Shaping a helical minibinder for a bacterial protein

The site on this bacterial nucleotidyltransferase substrate binding protein posed a problem of mixed chemistry. Its mostly helical surface set aromatic and aliphatic side chains among lysines, arginines, glutamates and amides. A binder had to cover the nonpolar patches while leaving the nearby polar groups with either a partner or access to water.

The target sequence was: MSHNERKLTQSVNNLEKSLLRLEEALQEDHQNSLIVDGTIQRFEFTIELFWKSLKRLLQNEGIEANTPKETLKGAYQARWLHDETAWLQMLKDRNETSHTYNERLALEILGNIKDYYPEMKRTFVFLKEKGLF

The starting binder, 86 residues long, was: MDKEEKEELEEELEEHEKFKESLKVRIKIAIDSLIEILRNNSGGSPGVTDEIKDEIKMLKEMLEDVEEDLEEVEELIEKVEEELEE

The two are predicted to dock like this:
Amino acid sequence: MSHNERKLTQSVNNLEKSLLRLEEALQEDHQNSLIVDGTIQRFEFTIELFWKSLKRLLQNEGIEANTPKETLKGAYQARWLHDETAWLQMLKDRNETSHTYNERLALEILGNIKDYYPEMKRTFVFLKEKGLF
Amino acid sequence: MDKEEKEELEEELEEHEKFKESLKVRIKIAIDSLIEILRNNSGGSPGVTDEIKDEIKMLKEMLEDVEEDLEEVEELIEKVEEELEE
Repeated sequence: MSHNERKLTQSVNNLEKSLLRLEEALQEDHQNSLIVDGTIQRFEFTIELFWKSLKRLLQNEGIEANTPKETLKGAYQARWLHDETAWLQMLKDRNETSHTYNERLALEILGNIKDYYPEMKRTFVFLKEKGLF
Repeated sequence: MDKEEKEELEEELEEHEKFKESLKVRIKIAIDSLIEILRNNSGGSPGVTDEIKDEIKMLKEMLEDVEEDLEEVEELIEKVEEELEE
């Protein structure tokens, strides 16, 4: 197994665990601000693992992508992502949480994450079924 | 170098700096997760120990990945900065 293939396998295994943890957090009562913060942290973790897995997958195809944005665009062009706009918005929301300190924005992003999770899960399952993950 | 080429390099540099900032967020998340594990494991329960070991392993792998990304992005930044100086 090549170094890249080992790193992809490691990334995908961690991504699967992260998706499960994010799903569990989304089922919690979000009136507790610590649960809201924890859910957002799990989303940030999940989106990072997802683009890294896609980057590794592009590398196996001989395609270099150096940033999260380049990676998601390349994955869409490869037909691995169905909804490019949703994925780019996930990156935007992730970046905003790192620069934002107010509870109102956190609750807005939490609401968005509830829509993002099904798209993340659908894409993960699709890539597993294709033998790419 | 003409004005359009310079603007494209400056946009590329900005994208790399944003990516570097996102690496700081990944490190913060990993550190916070590790601290929470340490607080919860003060009793040293045997069954919890196996689950904690798996979580620590995942965090270590993610930190190694962040280190690789940091090295890559710093090289890309240097390359763009050298091109801007020409």

None of these binders was made or assayed, and all structures and outcomes are computed predictions.

In the starting model, the binder's first helix laid F19 against target W51 and P68. Its second helix placed M62 on target F45 and L49 and offered acidic residues to target K7, K52, K55 and R56. Each candidate carried mutations in the binder and was compared with the baseline, the best design up to that point.

The first candidate, H16->Y with S22->N, was far superior by the score. In the first helix, H16 had only grazed target T67, whereas tyrosine packed against this loop residue. S22 had brushed target R94, and the longer asparagine formed a hydrogen bond with target N95. Better packing and polar pairing may both have helped, though their shares could not be separated. Both mutations entered the baseline.

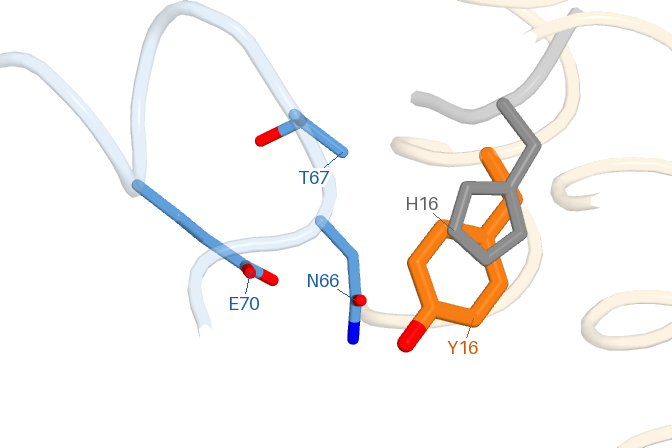
H16->Y is shown near target N66, T67 and E70, with the old side chain gray, the new one orange and target residues blue. Here and below, any dashes link polar atoms that lie close in one sampled model; a bond that most other predictions lack is treated as absent in the text.

V48->M with E61->N, both in the second helix, was expected to reduce affinity greatly. Position 48 had no lasting target contact in either form. E61 had hydrogen bonded to target Q10 and N14, but the shorter asparagine reached only Q10. Lost reach was a plausible cause, although an effect of the methionine could not be excluded.

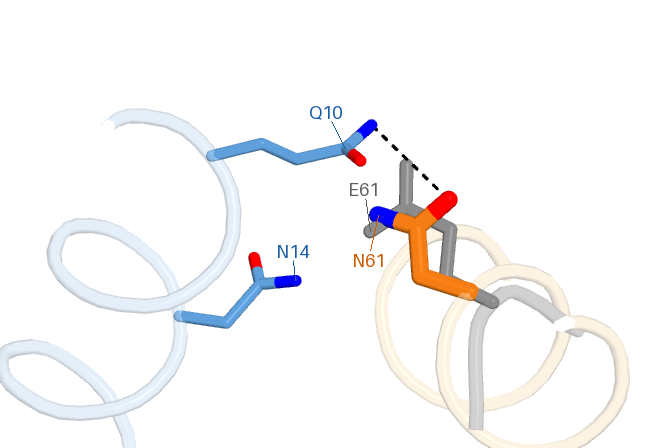
E61->N is shown with target Q10 and N14.

E15->D with D54->E was inferior by the score. In the first helix, shortening residue 15 left a faint contact with target K69 and none with target T67. In the second, lengthening residue 54 turned a marginal contact with target K17 into a salt bridge, while binder D65 lost its bridge to target R56. A new ion pair thus did not guarantee a net gain.

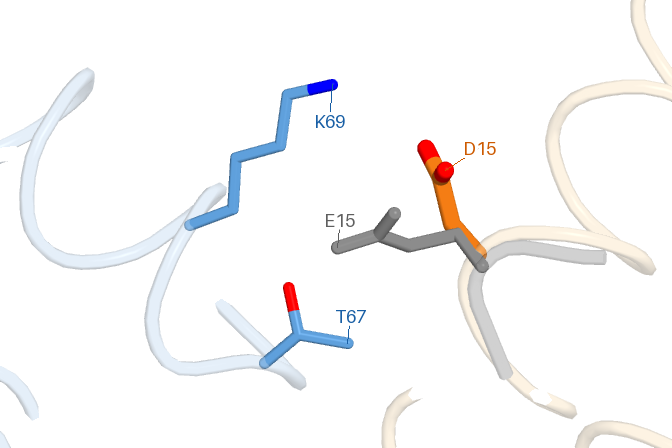
E15->D appears beside target T67 and K69.

A large reduction in affinity was expected from M58->W. This second-helix methionine had rested against target N14, and with tryptophan the binder could not be placed reliably. A rigid indole may have been too bulky for a space that suited a flexible chain, but there were no dependable contacts to confirm this.

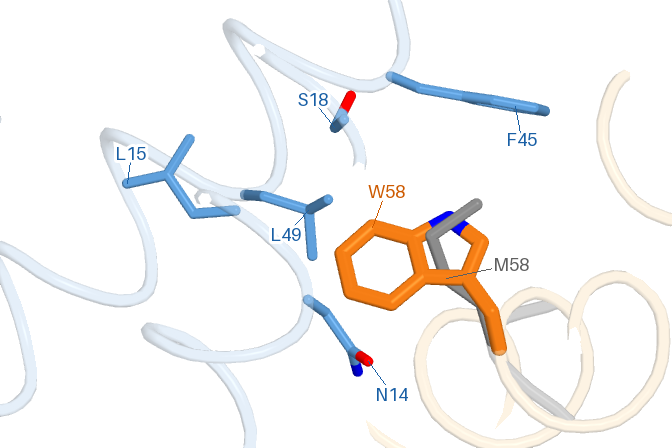
M58->W is overlaid on the earlier design's pose, among target N14, L15, S18, F45 and L49.

The candidate combining F19->L and E61->Q was far inferior by the score. In the baseline, F19 lay against target W51, T67 and P68, and E61 bonded to target Q10 and N14. The mutations removed an aromatic ring from one helix and a charge from the other. No trustworthy binding arrangement emerged, and neither change could be singled out.

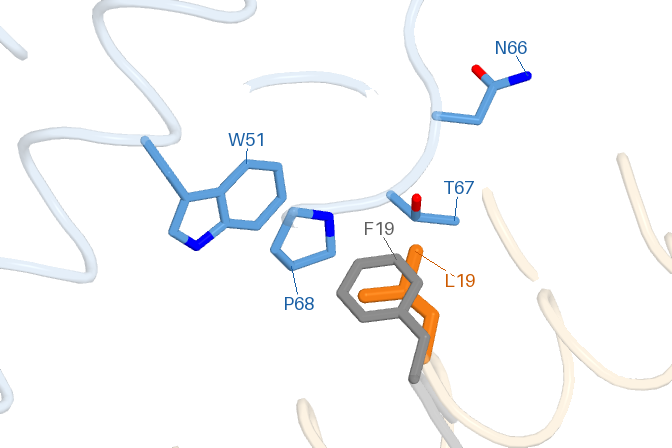
F19->L is drawn with target W51, N66, T67 and P68.

E55->D was expected to reduce affinity. Both acids formed a salt bridge from the second helix to target R21. Elsewhere, binder R26 lost its hydrogen bond to target S98 and paired with target E48. The shorter aspartate may have required a small adjustment across the interface, though the contacts gave no clear explanation.

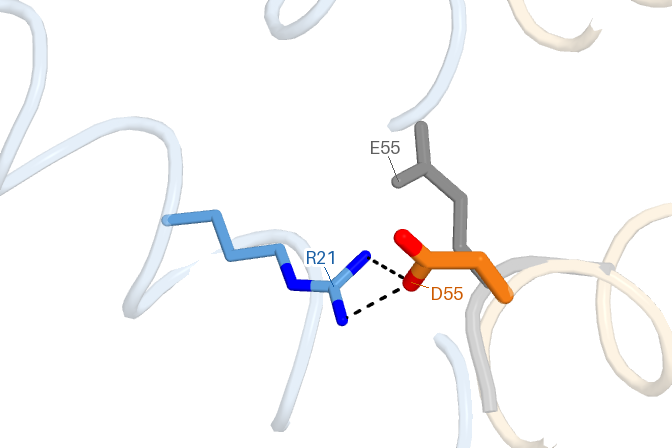
E55->D is shown next to target R21.

By the score, F19->W was far inferior to the baseline. Tryptophan still met target W51 and P68 but lost target T67, and binder D65 and D69 lost their respective salt bridges to target R56 and K55. The larger ring probably fitted this patch less well and disturbed the neighboring helix's charge pairing.

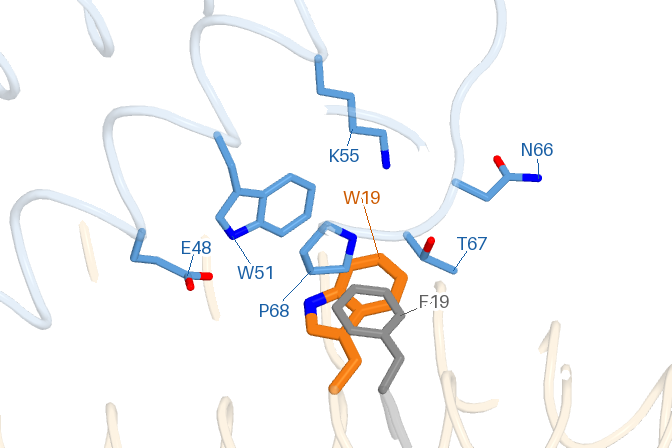
F19->W appears among target E48, W51, K55, N66, T67 and P68.

The charge reversal E61->K was expected to reduce affinity sharply. The hydrogen bonds to target Q10 and N14 disappeared, and the binder adopted a different pose in which the lysine merely skimmed target E28. A positive charge may have been unwelcome at the original location, near target K7 and R56.

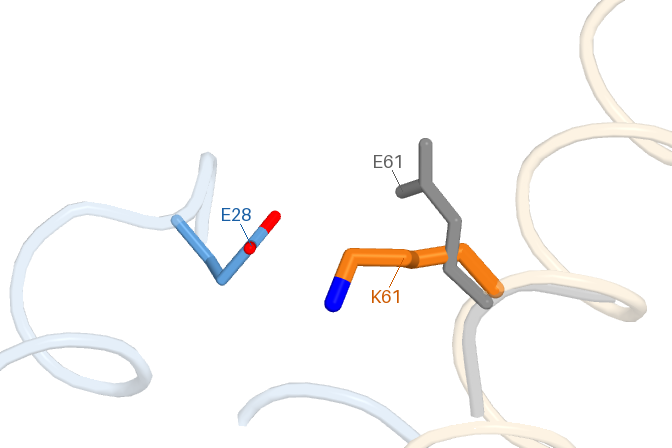
E61->K is shown with target E28, with the old binder overlaid on the new pose.

M58->Q together with E72->G was far inferior by the score. Both sat in the second helix, where M58 had packed against target N14 and E72 had paired with target K55. Glycine offers no charge and tends to destabilize helices, while glutamine makes a nonpolar position polar. Either could have mattered, but the modelled complex was too uncertain to tell.

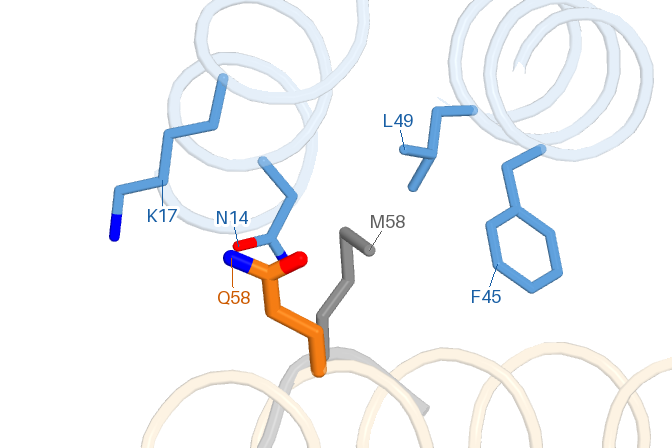
M58->Q is overlaid on the earlier design's pose, near target N14, K17, F45 and L49.

Reduced affinity was expected for F19->Y with D54->Y. Tyrosine 19 kept target T67 and P68 but lost target W51. Tyrosine 54 packed against target K17 and R21, where aspartate had hardly reached K17. The added packing apparently failed to offset other changes, perhaps including a hydroxyl poorly suited to the patch around binder residue 19.

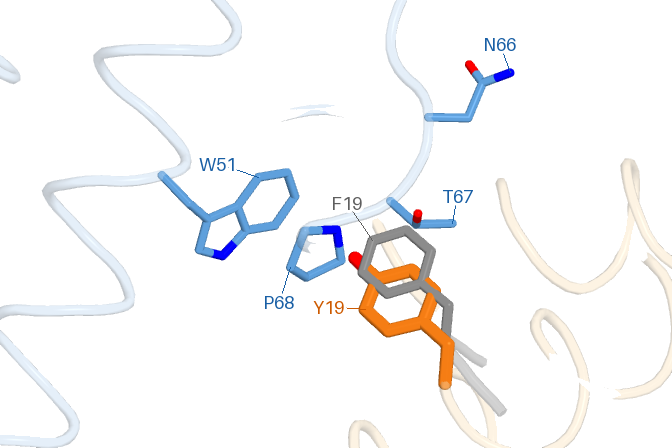
F19->Y is drawn beside target W51, N66, T67 and P68.

On its own, M58->Q was far inferior by the score. Glutamine retained the contact with target N14 and added one with target F45, so lost packing at this position did not explain the result. A likelier cost was the partial burial of an amide, which sheds water far less readily than methionine does.

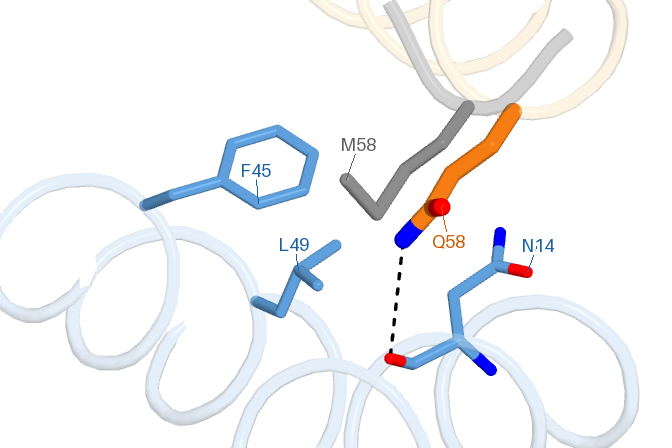
M58->Q is shown with target N14, F45 and L49.

E15->K with M62->L was expected to reduce affinity substantially. Lysine 15 replaced glancing contacts with packing on target T67 and a salt bridge to target E70. Leucine 62 kept target F45 and E48 but no longer reached target L49. The branched side chain may have filled this nonpolar patch less well than methionine, although neither mutation was examined alone.

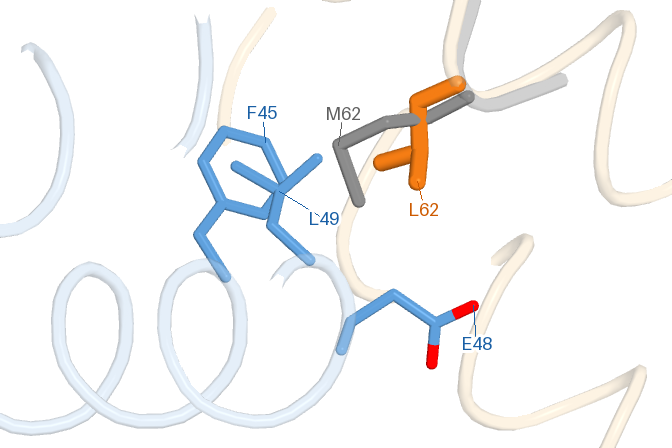
M62->L appears with target F45, E48 and L49.

The pair F19->Q and D54->E was far inferior by the score. Glutamine held on to target P68 but gave up target W51 and T67, while E54 again bridged to target K17. Together with the other replacements at binder position 19, this suggested that the patch preferred phenylalanine's particular size and nonpolar face.

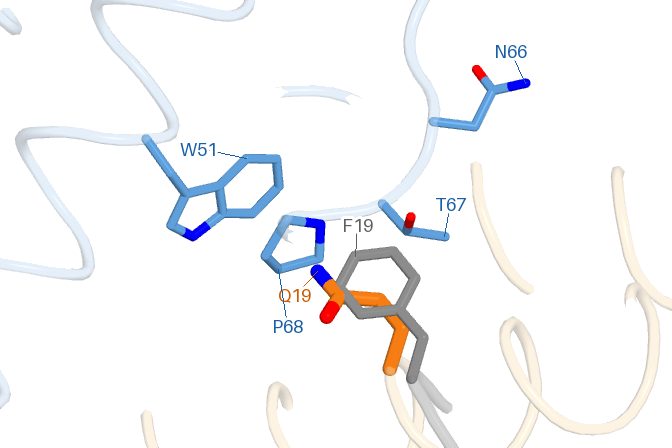
F19->Q is shown among target W51, N66, T67 and P68.

A30->H was expected to enhance affinity greatly. This first-helix alanine had made no persistent contact, whereas histidine packed against target F45 and hydrogen bonded to target E48. Binder R26 also gained a salt bridge to target E48, as did binder E68 to target R56. Imidazole, a flat ring with polar nitrogens, seemed well suited to a spot where an aromatic group adjoined a carboxylate. The mutation joined Y16 and N22 in the baseline.

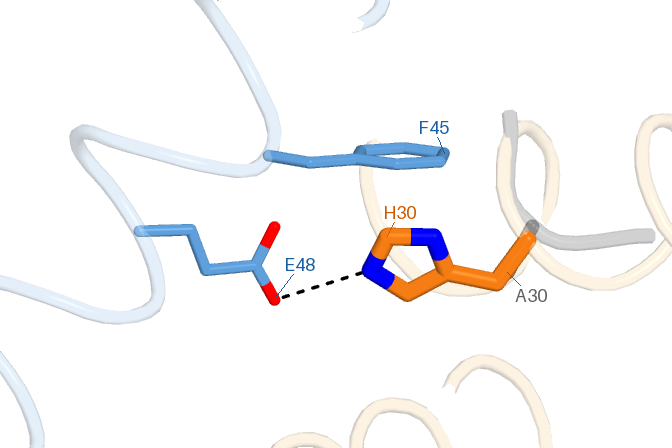
A30->H is drawn with target F45 and E48.

E61->F was about level with this baseline by the score. Phenylalanine gave up the hydrogen bond to target N14 and lay across target K7, Q10 and S11. Broader packing may have compensated for the lost bond, something neither asparagine nor lysine had provided, so a negative charge did not appear essential here. The baseline kept E61.

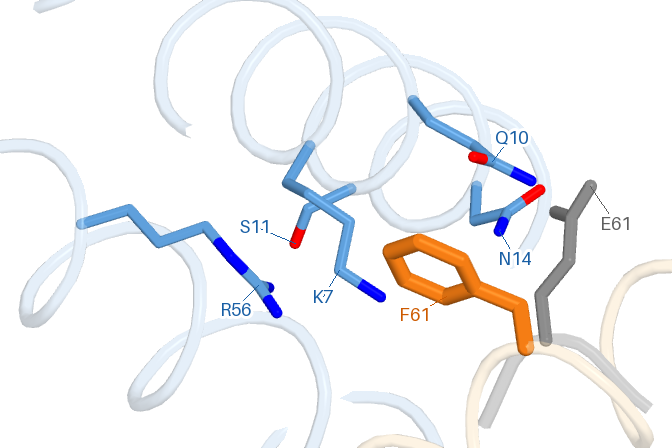
E61->F appears among target K7, Q10, S11, N14 and R56.

S42->P, in the binder's connecting loop, was inferior by the score. Neither residue steadily touched the target, yet the pose shifted. Binder F19 left target W51, T67 and P68, and binder Y16 moved onto target W51 and P68. Proline's restricted backbone may have altered how the helices were presented.

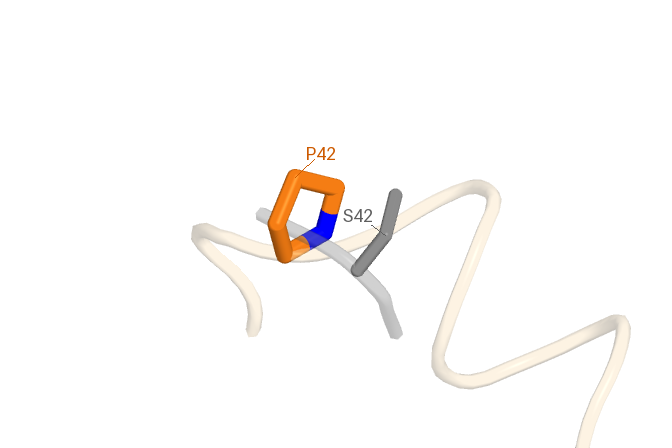
S42->P is shown with the old binder overlaid on the new pose and no target residue near enough to draw.

E8->R with E51->R was expected to reduce affinity. Residue 8, in the first helix, remained without a stable contact. In the second helix, E51 had scarcely met target R21. Arginine made a backbone hydrogen bond with that residue and a salt bridge to target E24, but also brought like charges together. The pose shifted, with binder Y16 again displacing F19, and this or the repulsion may have outweighed the new bonds.

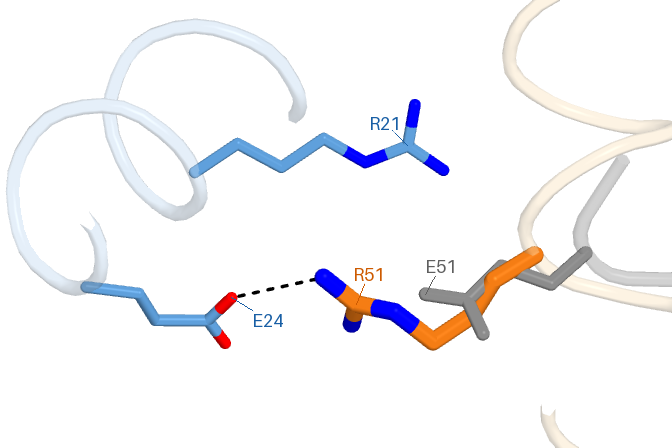
E51->R is drawn beside target R21 and E24.

Predicted affinity was essentially unchanged by S33->Q. The first-helix serine had hydrogen bonded to target Q41, which glutamine touched only lightly. That bond therefore seemed to contribute little, and the baseline kept S33.

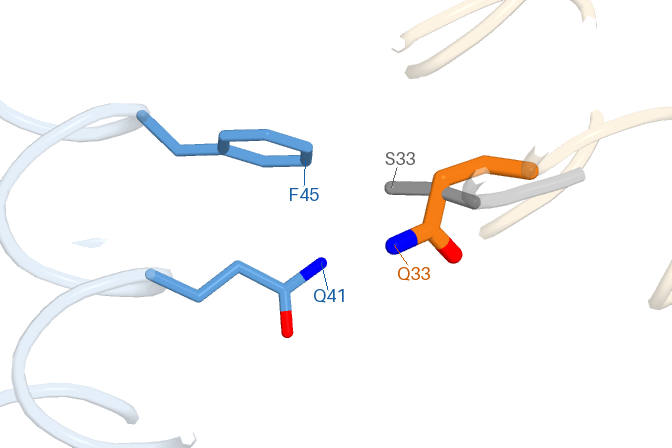
S33->Q is shown with target Q41 and F45.

The best design overall carried H16->Y, S22->N and A30->H. It was far superior to the start by the score, and its interface was predicted with confidence.

Its sequence was: MDKEEKEELEEELEEYEKFKENLKVRIKIHIDSLIEILRNNSGGSPGVTDEIKDEIKMLKEMLEDVEEDLEEVEELIEKVEEELEE

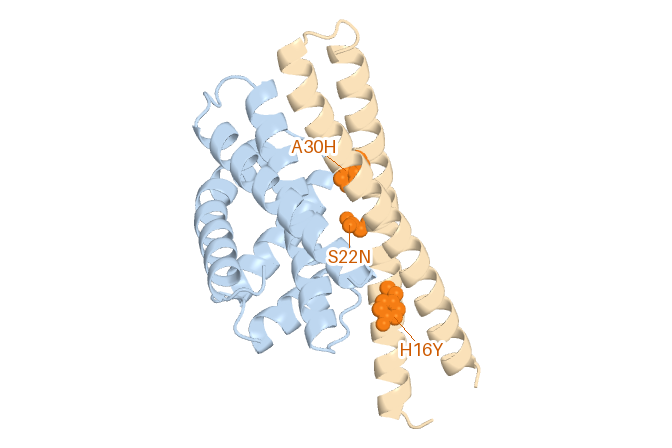
The whole final complex is shown with the target pale blue, the binder pale orange and the side chains that differ from the start as orange spheres.

On the binder's first helix, the predictions favored phenylalanine at 19 against target W51, T67 and P68, and histidine at 30, where a polar ring could engage both target F45 and E48. Tyrosine at 16 and asparagine at 22 were favored as a pair, meeting target T67 and N95 respectively. Binder R26 supplied a positive partner for target E44 and E48.

On the second helix, they favored flexible, nonpolar methionines at 58, against target N14, and at 62, against target F45, E48 and L49, with firmer evidence for 58. Glutamate was preferred to aspartate at 55, opposite target R21, and position 61 accepted either a hydrogen-bonding glutamate or a broadly packing phenylalanine. The binder's acidic D65, E68, D69 and E72 complemented target K7, K52, K55 and R56.

The predictions argued against replacing binder F19, placing a bulky ring or an amide at 58, putting lysine at 61, or introducing proline at loop position 42. Added salt bridges from positions 15, 51 and 54 did not rescue the candidates that carried them. The favored designs preserved the packing of F19 and the methionines while extending underused positions toward chemically matching groups on the target.